The site considered here on sulfurtransferase DsrE from Moorellales poses a mixed chemical problem. Alanines, glycines and a leucine on helices and adjoining loops offer nonpolar surface and exposed backbone, while arginines and glutamates lie among them. A binder must cover the former while accommodating the charges of the latter.

The target sequence is: MAQLCLVVQTGPYTYQNLDTAYGLARAALAKGHGVSLFLYIDGVVAANKNIDAPGERNIAAMLQELAAAGVRIASCGACSKFRGITDEMYIDGAEMGSLVDMADMIQEADVLINFGF

The starting binder is a 121-residue nanobody: EVQLLESGGGLVQPGGSLRLSCAASGFTIDDPRVSWVRQAPGKGPEWVSGILVVFKETYYAASVKGRFTISRDNSKNTLYLQMNSLRAEDTAVYYCARLPPYPRRGREYPRGQGTLVTVSS

This is the structural model for those sequences.
Amino acid sequence: MAQLCLVVQTGPYTYQNLDTAYGLARAALAKGHGVSLFLYIDGVVAANKNIDAPGERNIAAMLQELAAAGVRIASCGACSKFRGITDEMYIDGAEMGSLVDMADMIQEADVLINFGF
Amino acid sequence: EVQLLESGGGLVQPGGSLRLSCAASGFTIDDPRVSWVRQAPGKGPEWVSGILVVFKETYYAASVKGRFTISRDNSKNTLYLQMNSLRAEDTAVYYCARLPPYPRRGREYPRGQGTLVTVSS
Repeated sequence: MAQLCLVVQTGPYTYQNLDTAYGLARAALAKGHGVSLFLYIDGVVAANKNIDAPGERNIAAMLQELAAAGVRIASCGACSKFRGITDEMYIDGAEMGSLVDMADMIQEADVLINFGF
Repeated sequence: EVQLLESGGGLVQPGGSLRLSCAASGFTIDDPRVSWVRQAPGKGPEWVSGILVVFKETYYAASVKGRFTISRDNSKNTLYLQMNSLRAEDTAVYYCARLPPYPRRGREYPRGQGTLVTVSS
């Protein structure tokens, strides 16, 4: 049993990093590993419960599934506010946090995977 | 107060079967990370099987896949592990565990005393 920390810096739909992170998280959970996910920079957009994607995969709903499966999801609150995304706009199970939360997640992880630009 | 009580272990011959039970209290067995874990003497803990309720999926370590079946009975708040075609290498203390979303260094989550399974001729 290991702990993975996934950091995603890129936004949904333009980049496929959130799709890859979702697949890795599902696979790790299926093998009995723990997962944490930190949404950084543009990645914070994915936590917005108001995302509406008719006919397409809904990234916010996918993250909500991960939270319901026991994945800790936190975000850079400043990054979120810069993008006009407030705490009440977040999906259930995601928390508006800070880089302190990211540091804690990284320190507790056996593996860190960062999805940059 | 979260409590987990394992039962059903014993001495069995190779090729035999056992069914383990884990009675839960203080939470519902629908918890997303409740799993079976085993620890052989002198070895570290090994994850055996789990249920991911949100995805409606069951998962098994490669070493037990096809031989073990995890199940639950929500009316009894109980998790089960049916173990068939047992081998000597399955000898271990079996625990049910409520795994956290991330482990903290130096912190262990409560689990019961476990139930000993011995597979020997």

Every structure and binding outcome described here is computed rather than measured. Numbering is sequential along each chain, not by an antibody scheme, and all mutations are in the binder.

At the start, the binder's CDR2 lies against the target's helices, where its E57 forms a salt bridge with target R26. CDR1 meets the ends of those helices, CDR3 reaches target Q3, R72 and E108, and framework W47 covers target M1, K31 and G32. This design is the initial running best.

The first candidate, L52->W, is predicted to bind much less strongly than the running best. In CDR2, L52 rests against target L29, whereas the tryptophan variant cannot be placed reliably on the target. A plausible inference is that the indole is too bulky for a space that accommodates leucine.

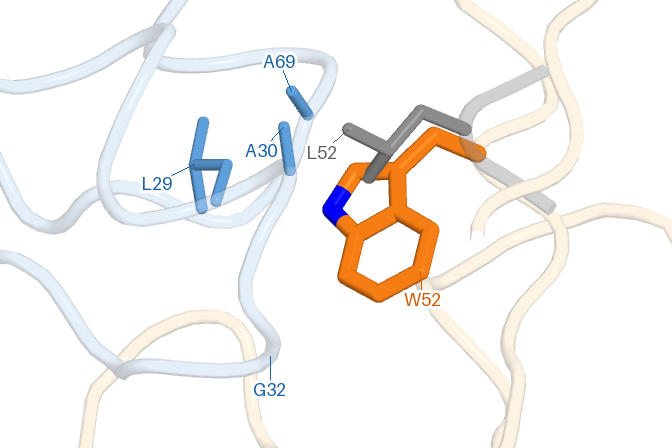
L52->W is shown near target L29, A30, G32 and A69, with the old side chain gray, the new one orange and target residues blue. Only one of the repeated predictions is pictured each time, with dashes for its possible hydrogen bonds; some don't hold up in repeat predictions, and the text doesn't count them.

With Y59->M, P101->Y and Y102->S, modelled binding is far weaker than in the running best. Y59 in CDR2 originally touches target A30, while in CDR3 the P101 backbone hydrogen-bonds to target Q3 and Y102 to target R72. The candidate has no dependable binding geometry. Serine probably lacks the reach of tyrosine, but any of the mutations could be responsible.

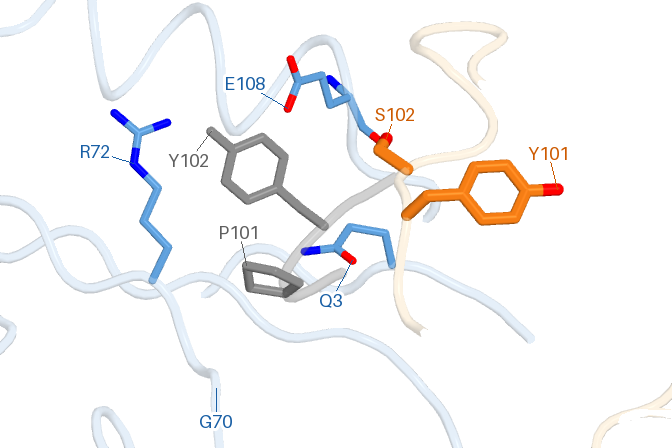
Y102->S and P101->Y are overlaid on the earlier pose beside target Q3, G70, R72 and E108.

The computed effect of P32->H, F55->K and Y102->N is to reduce binding sharply. P32 in CDR1 normally sits against target A69 and G70, and F55 in CDR2 against target R26, E65 and A69. No convincing complex emerges. Lysine puts a charge where a flat ring lay, which may contribute alongside the other changes.

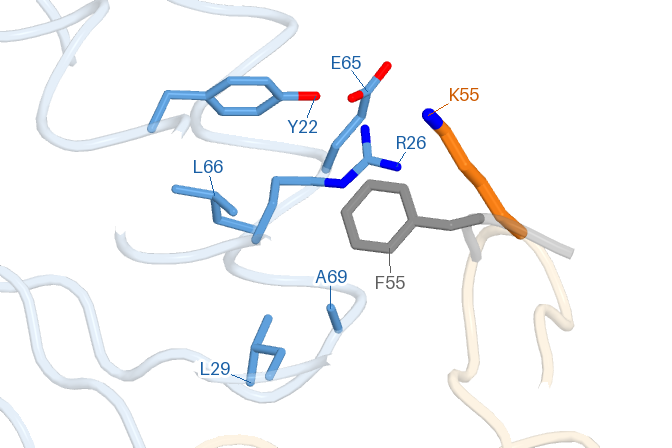
F55->K is overlaid on the earlier pose among target R26, L29, E65 and A69.

The candidate carrying P32->L, F55->G and R104->S is expected to bind much less strongly than the running best. Its position on the target is unresolved. R104 in CDR3 only grazes target E108, so removing the F55 side chain seems the likelier cost, although losing the backbone constraint of P32 could also matter.

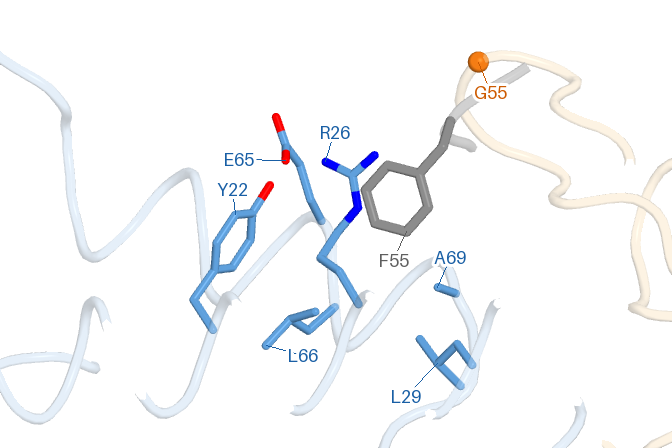
F55->G is superimposed on the earlier pose with target R26, L29, E65 and A69.

In the F55->V, Y59->N and R104->K candidate, predicted binding is far weaker than in the running best. No reliable arrangement is found. Valine stays nonpolar and lysine stays positive, but both CDR2 rings, which cover target R26, A30, E65 and A69 between them, are gone. The shorter replacements may be unable to span that surface.

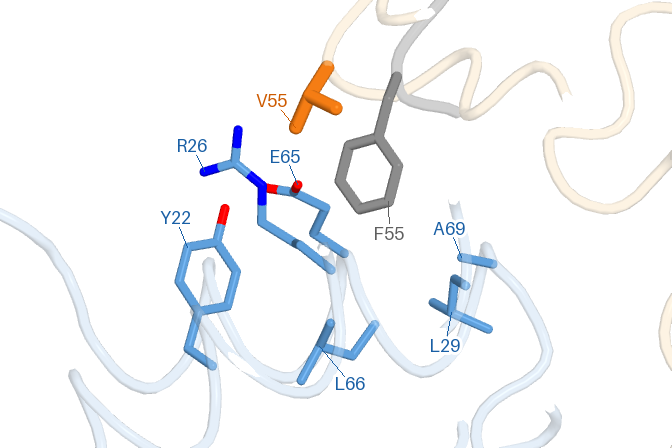
F55->V is shown beside target R26, L29, E65 and A69.

Together, R33->Q, F55->E and Y102->N greatly reduce modelled binding. R33 in CDR1 originally hydrogen-bonds to the backbone of target H33, which the shorter glutamine may not reach. Glutamate at binder position 55 would also bring a negative charge toward target E65. With no trustworthy complex, both explanations remain inferences.

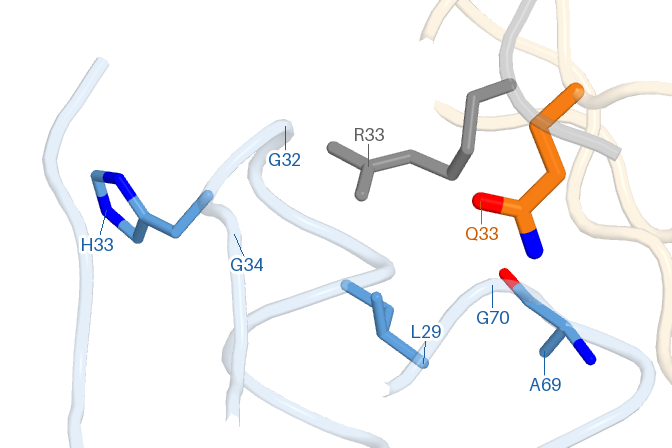
R33->Q is overlaid on the earlier pose near target L29, G32, H33 and G34.

R33->L alone is predicted to make the nanobody bind much less strongly than the running best. A leucine side chain cannot donate arginine's hydrogen bond to the target H33 backbone, and the candidate finds no well-defined placement. This isolated change suggests that the length and polar tip of arginine matter here.

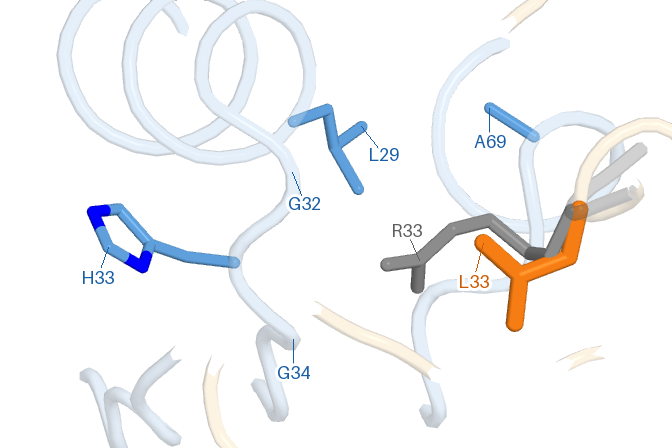
R33->L is superimposed on the earlier pose near target L29, G32, H33 and G34.

With F55->E, P101->N and Y102->W, computed binding is far weaker than in the running best. The original residues touch target E65, G70 and R72, respectively, among others, but their replacements cannot be located with confidence. Keeping binder position 102 aromatic is not enough in this combination, perhaps because burying a carboxylate at position 55 is costly.

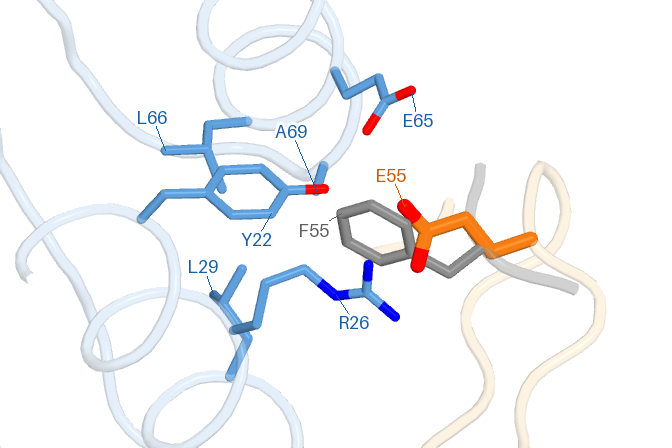
F55->E is overlaid on the earlier pose among target R26, L29, E65 and A69.

The predicted effect of P32->D, V54->K and P101->K is a large reduction in binding. The original side chains, including V54 in CDR2, lie on the target's A68 to G70 stretch, and the candidate has no settled binding mode. Alanine and glycine offer no countercharge, so the new charged groups would probably shed water with little compensation.

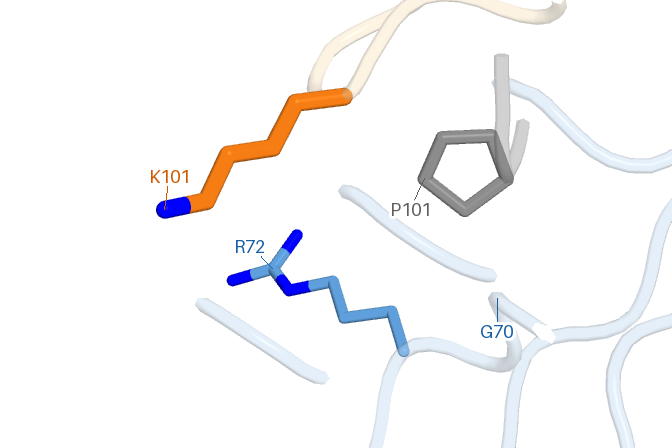
P101->K is superimposed on the earlier pose beside target G70 and R72.

The P32->F, L52->F and Y102->N candidate is expected to bind much less strongly than the running best. Its docking is uncertain. The new rings may crowd target A69 and L29, consistent with the tryptophan result at binder position 52, but the simultaneous loss of tyrosine against target R72 and E108 prevents a firm assignment.

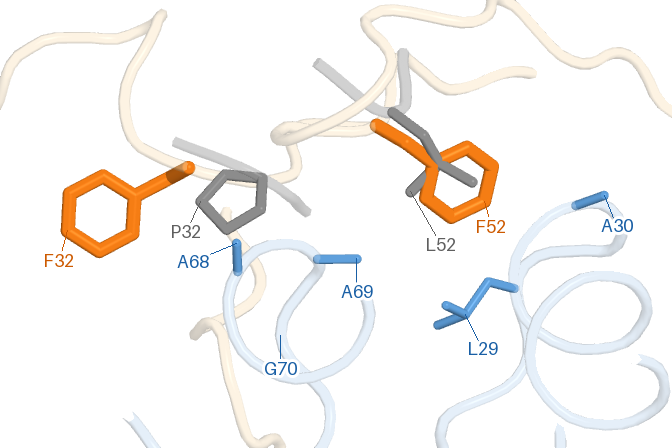
L52->F and P32->F are overlaid on the earlier pose near target L29, A30, A69 and G70.

With L52->I, P101->G and R105->K, predicted binding is stronger than in the running best. I52 keeps the contact with target L29 and adds A69. G101 exchanges proline's hydrogen bond to target Q3 for backbone-to-backbone bonds with target V35 and G70, plausibly because glycine is flexible and has the amide hydrogen that proline lacks. In CDR3, K105 meets target E108, whereas arginine had no lasting partner.

Elsewhere, binder R33 gains a hydrogen bond to the target L29 backbone, F55 reaches that same leucine, and Y102 touches target S36. The mutations' separate contributions are unknown, and all are carried forward in the new running best.

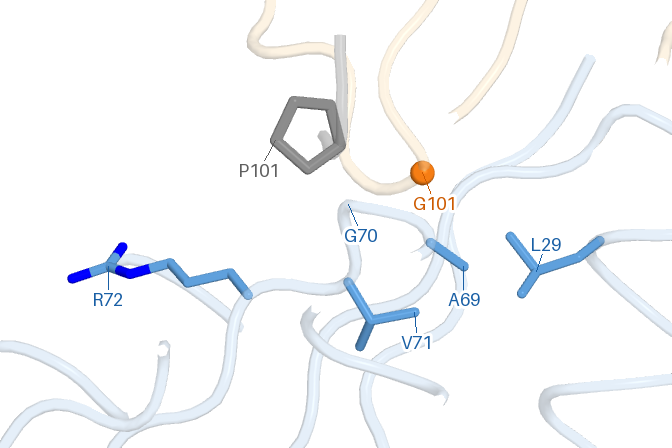
P101->G is shown with target L29, A69, G70, V71 and R72.

Adding P32->R, Y59->L and G101->M to this design sharply reduces computed binding. P32 and Y59 cover target A69 and A30 beforehand, and no credible complex remains afterward. Methionine may obstruct the close approach of the binder backbone to target V35 and G70, though the added charge or lost ring could equally contribute.

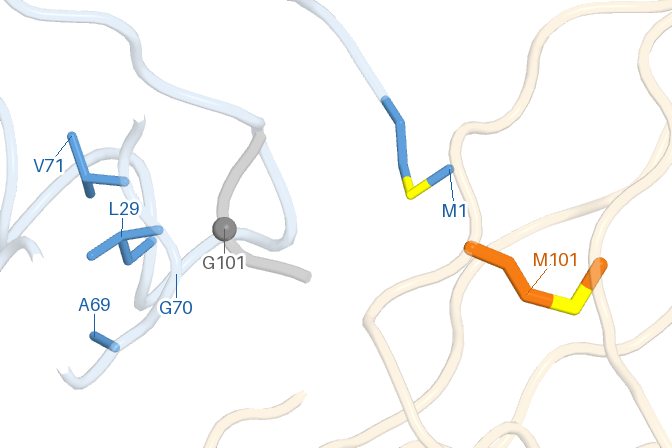
G101->M is overlaid on the earlier pose near target M1, L29, A69, G70 and V71.

The R33->Y, G101->P and Y102->P candidate is predicted to bind much less strongly than the running best. Y33 touches target L29 and keeps the hydrogen bond to its backbone, but loses the one to target H33. P101 makes no persistent contact. P102 merely brushes target Q3, giving up tyrosine's contacts with target S36, R72 and E108, and binder F55 leaves target L29. Since the starting design accommodates P101, the adjacent prolines or the lost arginine and tyrosine may matter more than that reversion alone.

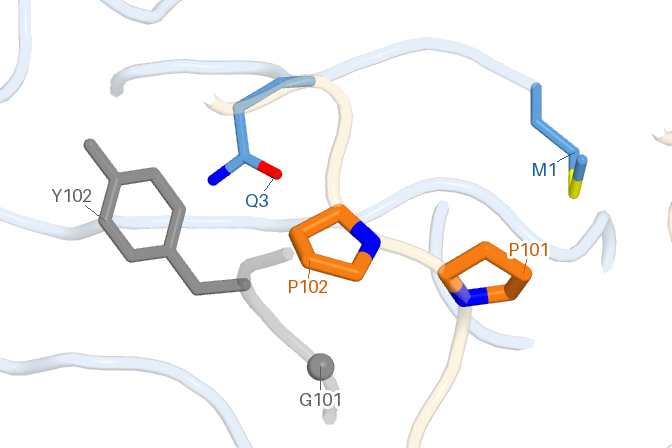
Y102->P and G101->P appear near target M1 and Q3, with the old binder laid onto the new pose.

In the P103->R candidate, modelled binding is stronger than in the running best. Proline at this CDR3 position simply leans on target Q3, whereas arginine hydrogen-bonds to Q3 through its own backbone and also bonds to the target G32 backbone. Freeing the backbone amide may explain part of the gain. Binder Y102 switches its hydrogen bond from target E108 to R72, and G101 loses its bond to target G70. This candidate becomes the running best.

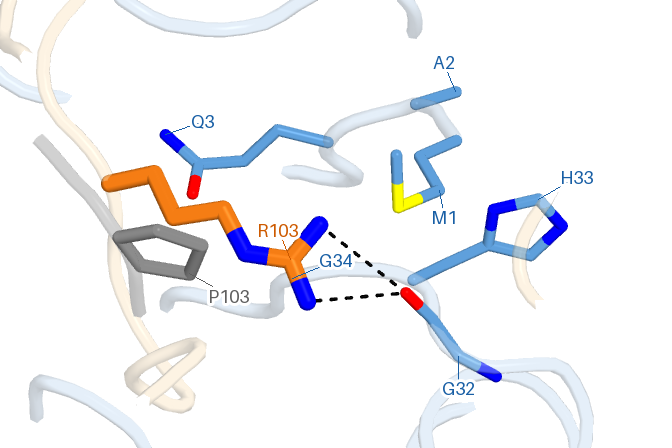
P103->R is shown beside target M1, Q3, G32, H33 and G34.

The computed effect of I29->L, R103->F and R107->E is to improve binding, and all are retained. F103 preserves the backbone hydrogen bond to target Q3 and trades the bond to target G32 for packing against H33 and G34, where glycine presumably lets a ring lie close. Binder P32, R33 and W47 gain contact with target A69, G32 and A30, respectively, while Y102 loses a backbone bond to target G70. Binder positions 29 in CDR1 and 107 in CDR3 have no consistent target partner before or after, so contacts do not explain any part they play.

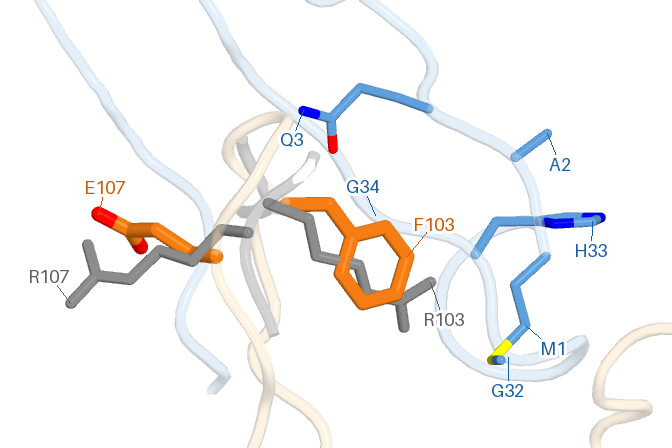
R103->F and R107->E are shown with target M1, Q3, G32, H33 and G34.

The F55->I candidate is predicted to bind much less strongly than the running best. Isoleucine still touches target R26 and E65 but loses L29 and A69. This isolated mutation suggests that nonpolar character is insufficient without the reach of the ring, in keeping with every earlier candidate that replaces F55.

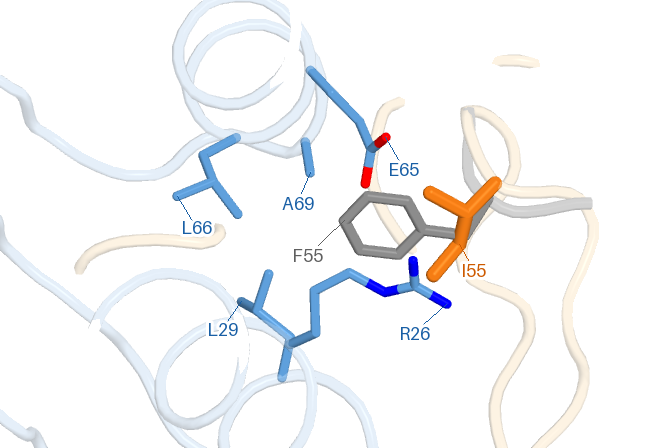
F55->I is shown among target R26, L29, E65, L66 and A69.

The best design overall carries I29->L, L52->I, P101->G, P103->F, R105->K and R107->E. It has a confidently modelled interface and is predicted to bind far better than the start.

Its sequence is: EVQLLESGGGLVQPGGSLRLSCAASGFTLDDPRVSWVRQAPGKGPEWVSGIIVVFKETYYAASVKGRFTISRDNSKNTLYLQMNSLRAEDTAVYYCARLPGYFRKGEEYPRGQGTLVTVSS

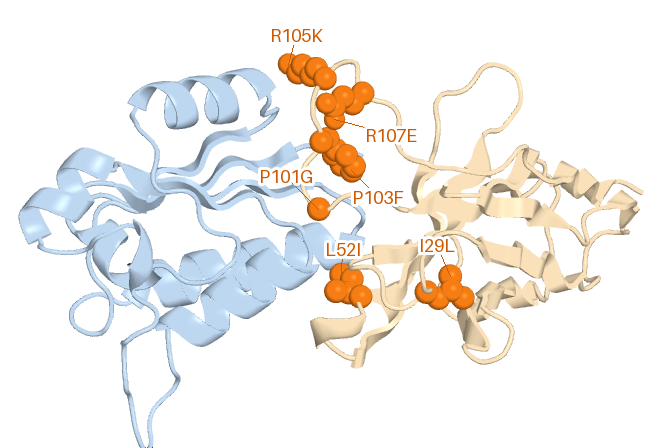
The final complex shows the target in pale blue and the binder in pale orange, with side chains that differ from the start as orange spheres.

Against the target's helices, the predictions favor a binder with phenylalanine at 55, a medium aliphatic side chain at 52, and arginine at 33 to reach the backbone of target L29 and H33. Binder P32, V54 and Y59 cover target alanines, E57 pairs with target R26, and V37, P45, W47, L99 and Y109 gather around target M1, although none of these is tested alone.

In CDR3, the favored combination is glycine at 101 for backbone pairing with target V35, tyrosine at 102 against target R72, a residue at 103 whose backbone can bond to target Q3, phenylalanine in the best design, and lysine at 105 beside target E108. The predictions most directly disfavor tryptophan at 52, leucine at 33 and isoleucine at 55. With less certainty, because the mutations come in groups, they also argue against new charges over the target's alanine-rich patch and against replacing binder G101 or Y102.